Changes to a minibinder against a Streptomyces HicB family antitoxin

The target is a type II toxin-antitoxin system HicB family antitoxin from Streptomyces.

Target sequence: MKGEVTENNIYHAIATREDAHWVVAINDLPEGLVGVTQGRTWSEARKMAADVVALLLEIPEESFEVVMRPSDPEMADAIITAEKAKEEAELANKAAVEAMAAAARTLTRKATVRDAGSMLGVSHQYIAKLAPRGS

Starting binder sequence: SKKKKYLLKLLLGNLQQVASGDGDLYKDIVEEIKKTDDAKEAIEELKKKGKPLSPSLALFIAALISIKKNFKISEEEIEDVYKEVQ

This is the structural model for those sequences.
């Protein structure tokens, strides 16, 4: 655990669609506490779940997050798949930015900033930003 | 305390919404929650009265009894909030 200890920053919740509302079962609460709420929309149900957690545990809403998933397996699987794909895209983008910076540094040792930009398909302003001279 | 009352109002209001406007069912559930600290007993008594409970209603009954026990909420406090939520 980290040196800045909080008991629990994340409370997982499972939402089930029932007619006109979502019914939310709140997990990760201390033993002996059972948390449940509802809302007409997903957003309302999550807000209400956060309100219940804050009231039950007497903690600020800003100190924790409610991570809500649907109970329906098809919906849950679709969300997980989309979240994984988004996460992978973010990591790939970060790696591309780092590789571009390394290439800019390598190319500008032997070529002008203008030529390095043309070689990498970016503006020479961007190359200058990635590989500043005289630093 | 004020936080205890707000929590009760929230949970009883949510129960009312899940009961889908069945005022007799809502009232019967609140009366059983007042009578016992045992969620299983409350659910069994409601079933004996011919009140089939959805899994969601059973979950709300368990949550309310849990909170009643942990916060030592009296029958009078529950009744007072029940009347306010109406």
């Amino acid at each position: 655990m980290k040196g800045e200890v909080t008991e629990n920053n994340i409370y997982h919740a499972i939402a089930t669609r029932e007619d006109a509302h979502w019914v939310v079962a709140i997990n990760d609460l201390p033993e002996g506490l059972v948390g449940v709420t509802q809302g007409r929309t997903w957003s309302e149900a999550r807000k209400m779940a956060a309100d219940v957690v804050a009231l039950l545990l007497e903690i600020p809403e800003e100190s924790f997050e409610v991570v809500m998933r649907p109970s329906d397996p098809e919906m849950a699987d679709a969300i997980i798949t989309a979240e994984k794909a988004k996460e992978e895209a973010e990591l790939a983008n970060k790696a591309a930015v780092e590789a571009m910076a390394a290439a800019a540094r390598t190319l500008t040792r032997k070529a002008t900033v203008r030529d390095a930009g043309s070689m990498l398909g970016v503006s020479h302003q961007y190359i200058a930003k990635l590989a500043p001279r005289g630093s | 305390s004020k936080k205890k009352k707000y929590l009760l109002k929230l949970l009883l209001g949510n129960l009312q919404q899940v009961a889908s406007g069945d005022g007799d069912l809502y009232k019967d559930i609140v009366e059983e929650i007042k009578k016992t600290d045992d969620a299983k007993e409350a659910i069994e008594e409601l079933k004996k009265k011919g009140k089939p409970l959805s899994p969601s209603l059973a979950l709300f009954i368990a949550a309310l009894i849990s909170i009643k026990k942990n916060f030592k909420i009296s029958e009078e406090e529950i009744e007072d909030v029940y009347k306010e939520v109406q």

Every structure here is a computed model, and every outcome is a prediction drawn from such models, not a measurement.

1. What does p.Lys3Ile, in the binder's helix 1, do to the starting design? Result: the mutant is predicted to bind worse. Lys3 rests against target Glu58, whereas the isoleucine mutant cannot be placed reliably. Losing a positive charge beside an acidic residue may be the cost. The starting design remains the incumbent.

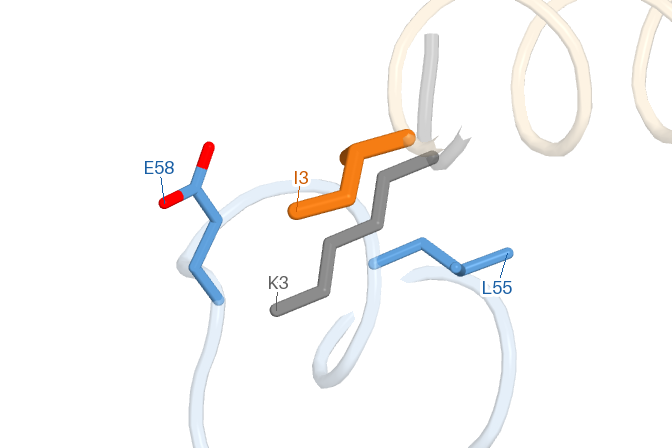
The change p.Lys3Ile near target Leu55 and Glu58, with the old side chain gray, the new orange and target residues blue. These views use one predicted model apiece and draw its polar contacts as dashes; only those that persist from model to model count as bonds in the text.

2. How does p.Leu7Glu fare, one turn along the helix? Result: it is predicted to impair binding severely. Leu7 lies against target Leu55 and Leu56, and with glutamate no dependable complex emerges. A carboxylate probably pays heavily for leaving water to meet two leucines.

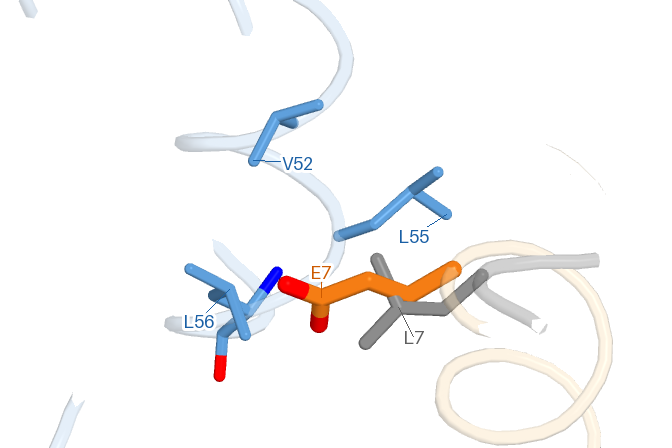
The change p.Leu7Glu, overlaid on the incumbent's pose, with target Val52, Leu55 and Leu56.

3. What if helix 1 takes p.Asn14Thr and p.Gln17Ser together? Result: the mutant underperforms in silico. Asn14 hydrogen-bonds to target Thr37 and Gln38, and both original residues touch Gln38. The mutant's placement is uncertain. Shorter polar side chains may not reach these partners, though neither change is tested alone.

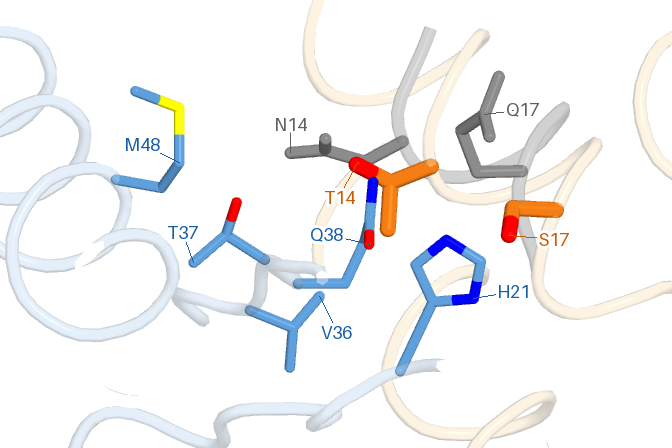
The changes p.Asn14Thr and p.Gln17Ser near target His21, Thr37 and Gln38.

4. What follows from p.Ala63Gln, in helix 4? Result: the modelled interface improves. Alanine touches target Val34 and Val36; glutamine keeps both contacts and hydrogen-bonds to the backbone of each. Its amide, both donor and acceptor, seems to suit this exposed backbone, outweighing a lost contact between binder Leu59 and target Ala25. This mutant becomes the incumbent.

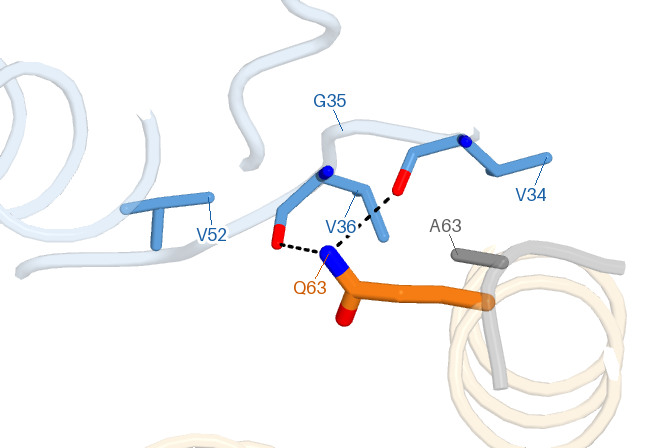
The change p.Ala63Gln with target Val34, Gly35, Val36 and Val52.

5. How does p.Leu10Ala with p.Gln17Lys, both in helix 1, compare? Result: the predicted effect is strongly negative. Leu10 meets target Met48, while Gln17 touches target Gln38 and, in this incumbent, hydrogen-bonds to target Arg40. The mutant finds no convincing position. Lost nonpolar contact, repulsion between lysine and arginine, or both could be responsible.

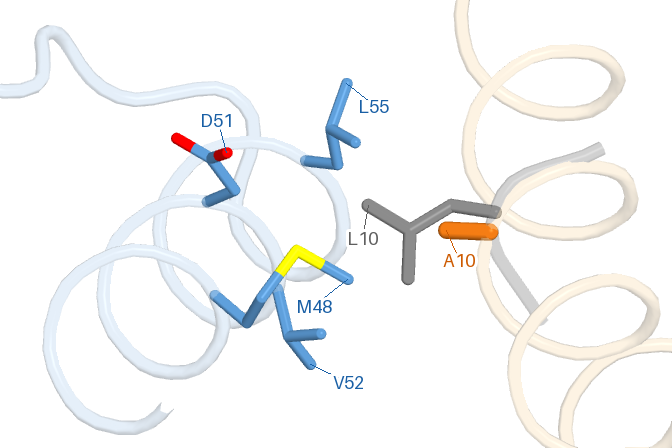
The change p.Leu10Ala, overlaid on the incumbent's pose, with target Met48, Asp51, Val52 and Leu55.

6. What about p.Phe60Ser with p.Ser66Lys, in helix 4? Result: the pair is predicted to bind far worse. Phe60 covers target Val23, Val36, Thr37 and Gln38; Ser66 hydrogen-bonds to the backbone of target Gly32 and touches Val34. Either set of interactions could be lost, but the mutant's arrangement is unresolved and this pair cannot apportion blame.

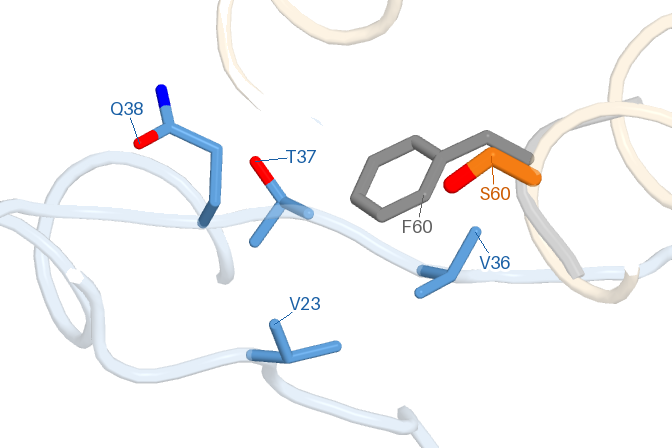
The change p.Phe60Ser, overlaid on the incumbent's pose, with target Val23, Val36, Thr37 and Gln38.

7. Back in helix 1, what does p.Val18Ser do? Result: the modelled interface deteriorates sharply. Val18 leans on target Gln38, and the serine mutant has no trustworthy placement. Although glutamine has a polar tip, its methylene groups may favor a nonpolar neighbor over a small hydroxyl-bearing one.

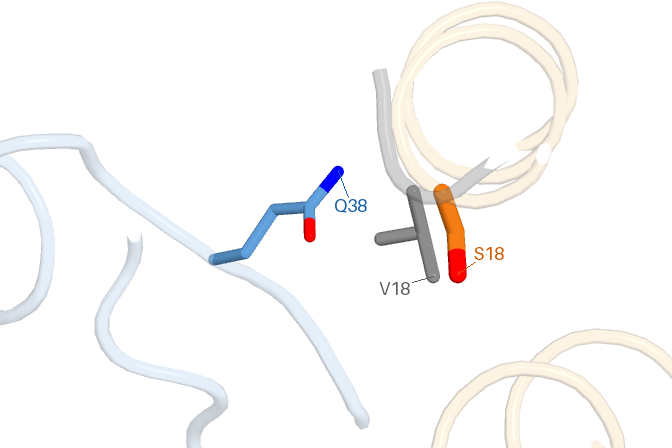
The change p.Val18Ser beside target Gln38.

8. How does helix 4 respond to p.Phe60Pro? Result: the mutant underperforms badly in silico. The ring that spans target Val23 and Val36 through Gln38 is gone, and no reliable complex replaces the old one. Proline also lacks a backbone amide hydrogen, so it may distort the helix.

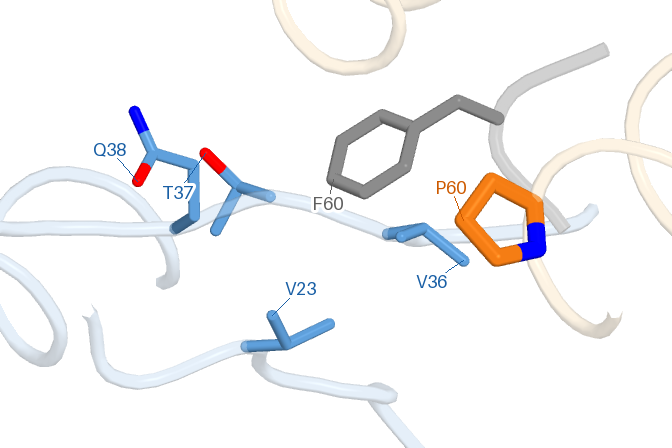
The change p.Phe60Pro with target Val23, Val36, Thr37 and Gln38.

9. What happens when the same helix carries p.Leu59Tyr and p.Gln63Met? Result: binding is predicted to be much worse. Leu59 only grazes target Val34 and Val36, whose backbone Gln63 engages. Methionine cannot reproduce those hydrogen bonds, and tyrosine may crowd the site. With two changes and an uncertain placement, both explanations stay open.

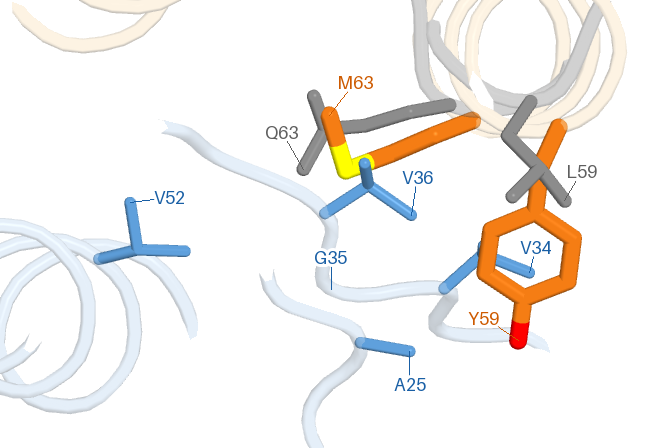
The changes p.Leu59Tyr and p.Gln63Met near target Ala25, Val34 and Val36.

10. Where does p.Ser56Asp, earlier in helix 4, lead? Result: it is predicted to impair binding greatly. Ser56 hydrogen-bonds to target Glu18 and touches Val23. The mutant cannot be positioned with confidence, but aspartate would replace a hydrogen-bond donor with a negative charge beside another, making repulsion a likely cause.

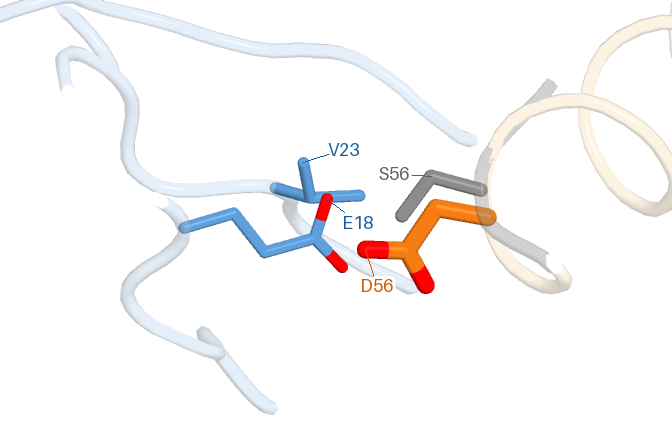
The change p.Ser56Asp, overlaid on the incumbent's pose, with target Glu18 and Val23.

11. What is the effect of p.Gln63Arg? Result: the mutant is predicted to bind far worse. Glutamine's pairing with the backbone of target Val34 and Val36 gives way to an ill-defined complex. Arginine's side chain is longer, charged and unable to accept hydrogen bonds, so it probably fits this stretch poorly.

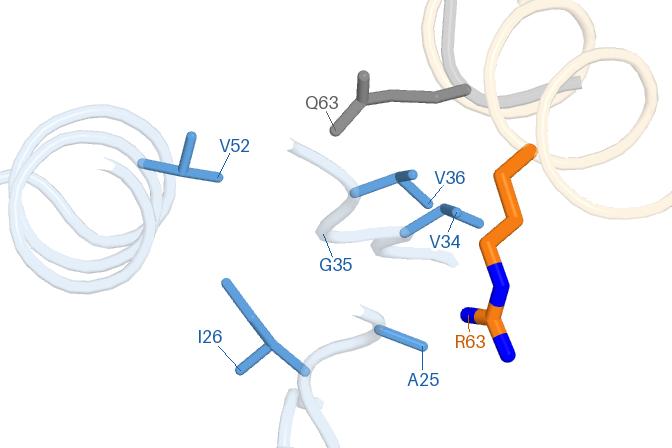
The change p.Gln63Arg near target Ala25, Val34, Gly35 and Val36.

12. And arginine one turn earlier, p.Phe60Arg? Result: the modelled interface deteriorates markedly. Arg60 touches target Val36 and hydrogen-bonds to Gln38, but gives up the ring's contacts with Val23 and Thr37. Binder Gln17 trades packing for a hydrogen bond to target Gln38, binder Val18 loses that same partner, and binder Ser56 loses its bond to target Glu18. The new hydrogen bonds apparently cannot repay these losses.

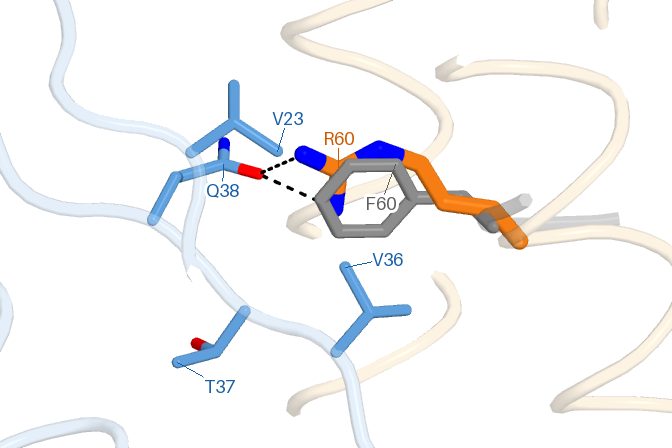
The change p.Phe60Arg with target Val23, Val36, Thr37 and Gln38.

13. What does p.Phe60Ser do alone? Result: the predicted effect is heavily negative. No credible placement emerges, and serine is presumably too small and polar to cover target Val23 and Val36 as phenylalanine does. This change could account for mutant 6 by itself, leaving the effect of p.Ser66Lys unknown.

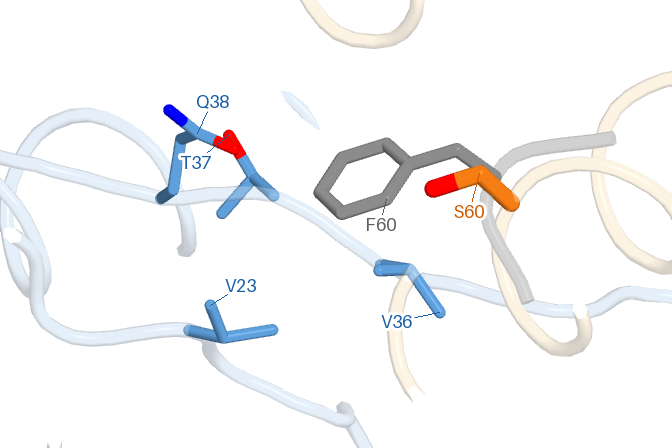
The single change p.Phe60Ser with target Val23, Val36, Thr37 and Gln38.

14. How does p.Ile67Val, later in helix 4, fare? Result: it outperforms the incumbent in silico. Ile67 sits against target Leu56, which the shorter valine scarcely reaches, and binder Ser66 loses its contact with target Val34. The contacts do not explain the gain. Val67 is carried forward alongside Gln63.

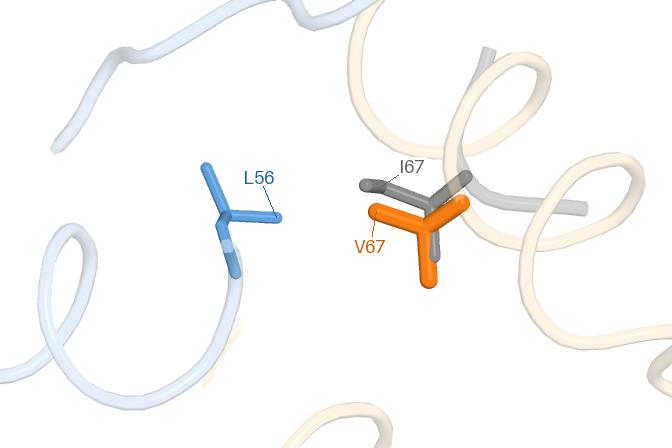
The change p.Ile67Val beside target Leu56.

15. With binder Val67 in place, what does p.Gln63Arg do? Result: it is again predicted to bind far worse. Gln63 still bonds to the backbone of target Val34 and Val36, while the arginine mutant has no settled position. Trimming a neighbor one turn away does not appear to relieve the mismatch.

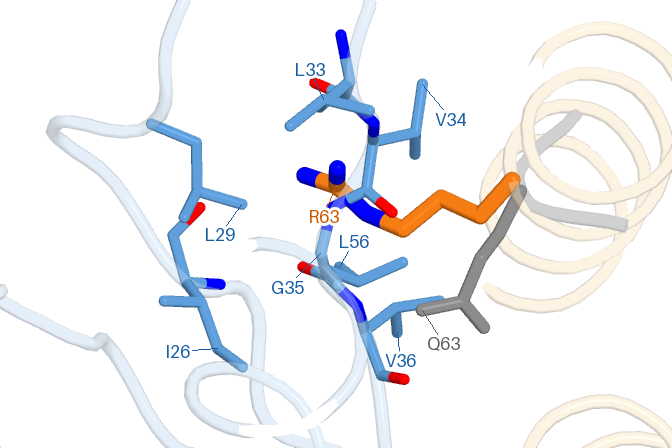
The change p.Gln63Arg, overlaid on the incumbent's pose, near target Leu33, Val34, Val36 and Leu56.

16. What comes of p.Tyr6Lys with p.Gln17Ile, in helix 1? Result: the pair is predicted to improve binding. Lys6 touches target Leu55 as tyrosine does, Ile17 takes over glutamine's contact with target Gln38, and binder Ser66 regains target Val34. Lysine's hydrocarbon stem and isoleucine's branched side chain may both pack well here, but neither can be credited separately. Both join the incumbent.

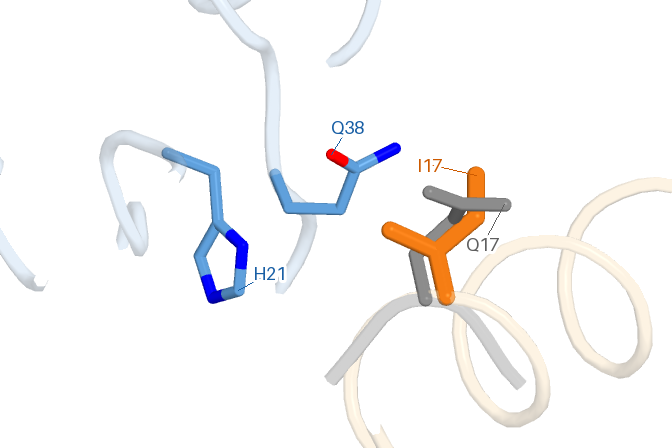
The change p.Gln17Ile with target His21 and Gln38.

17. What does p.Pro52Lys do in a binder loop? Result: predicted binding is essentially unchanged. Neither proline nor lysine keeps a lasting contact with the target, which probably explains the indifference. The incumbent stays, with Pro52.

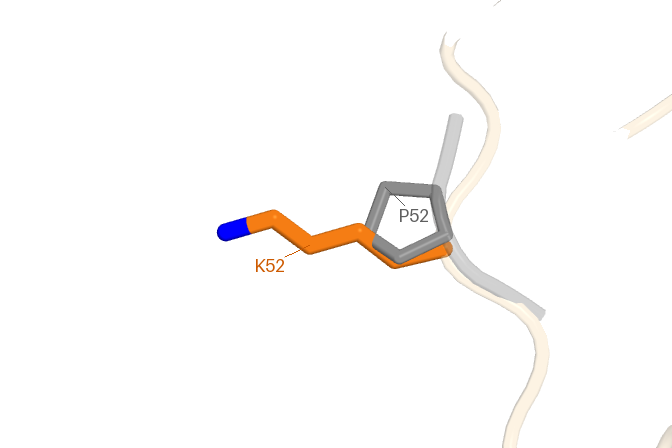
The change p.Pro52Lys, with no target residue near enough to draw.

The best design overall is mutant 16, which carries p.Tyr6Lys, p.Gln17Ile, p.Ala63Gln and p.Ile67Val. It is predicted to bind far better than the starting design, and its interface is modelled with confidence.

Final binder sequence: SKKKKKLLKLLLGNLQIVASGDGDLYKDIVEEIKKTDDAKEAIEELKKKGKPLSPSLALFIAQLISVKKNFKISEEEIEDVYKEVQ

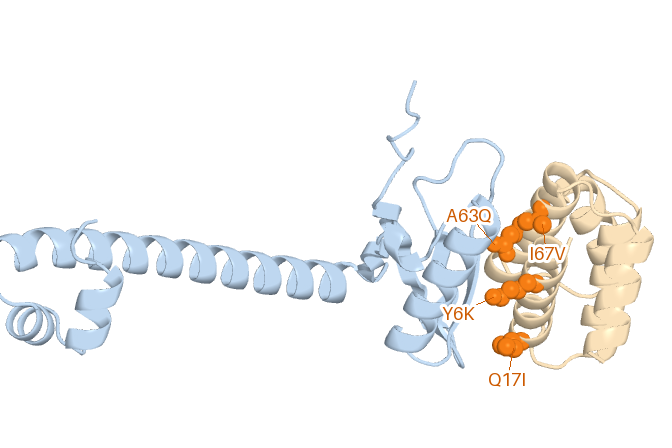
The final complex, with the target pale blue, the binder pale orange and side chains that differ from the start as orange spheres.

What, then, does this target want? On binder helix 4, the predictions favor a broad nonpolar ring at position 60, covering target Val23 and Val36 through Gln38, and a glutamine amide at 63, pairing with the backbone of target Val34 and Val36. They prefer serine to aspartate at 56, beside target Glu18, and valine to isoleucine at 67. In the final model, binder Ser66 and Asn70 also bond to the backbone of target Gly32, and binder Phe71 meets target Leu56, although none is tested alone.

On binder helix 1, the predictions favor nonpolar Leu7 against target Leu55 and Leu56, Val18 against target Gln38, and lysine over isoleucine at 3. Support for binder Leu10 on target Met48 and Val52, for binder Asn14 bonding to target Thr37 and Gln38, and for binder Lys6 and Ile17 comes only from paired changes. The predictions disfavor acidic residues at binder positions 7 and 56, serine at 18, arginine at 63, and serine, proline or arginine at 60.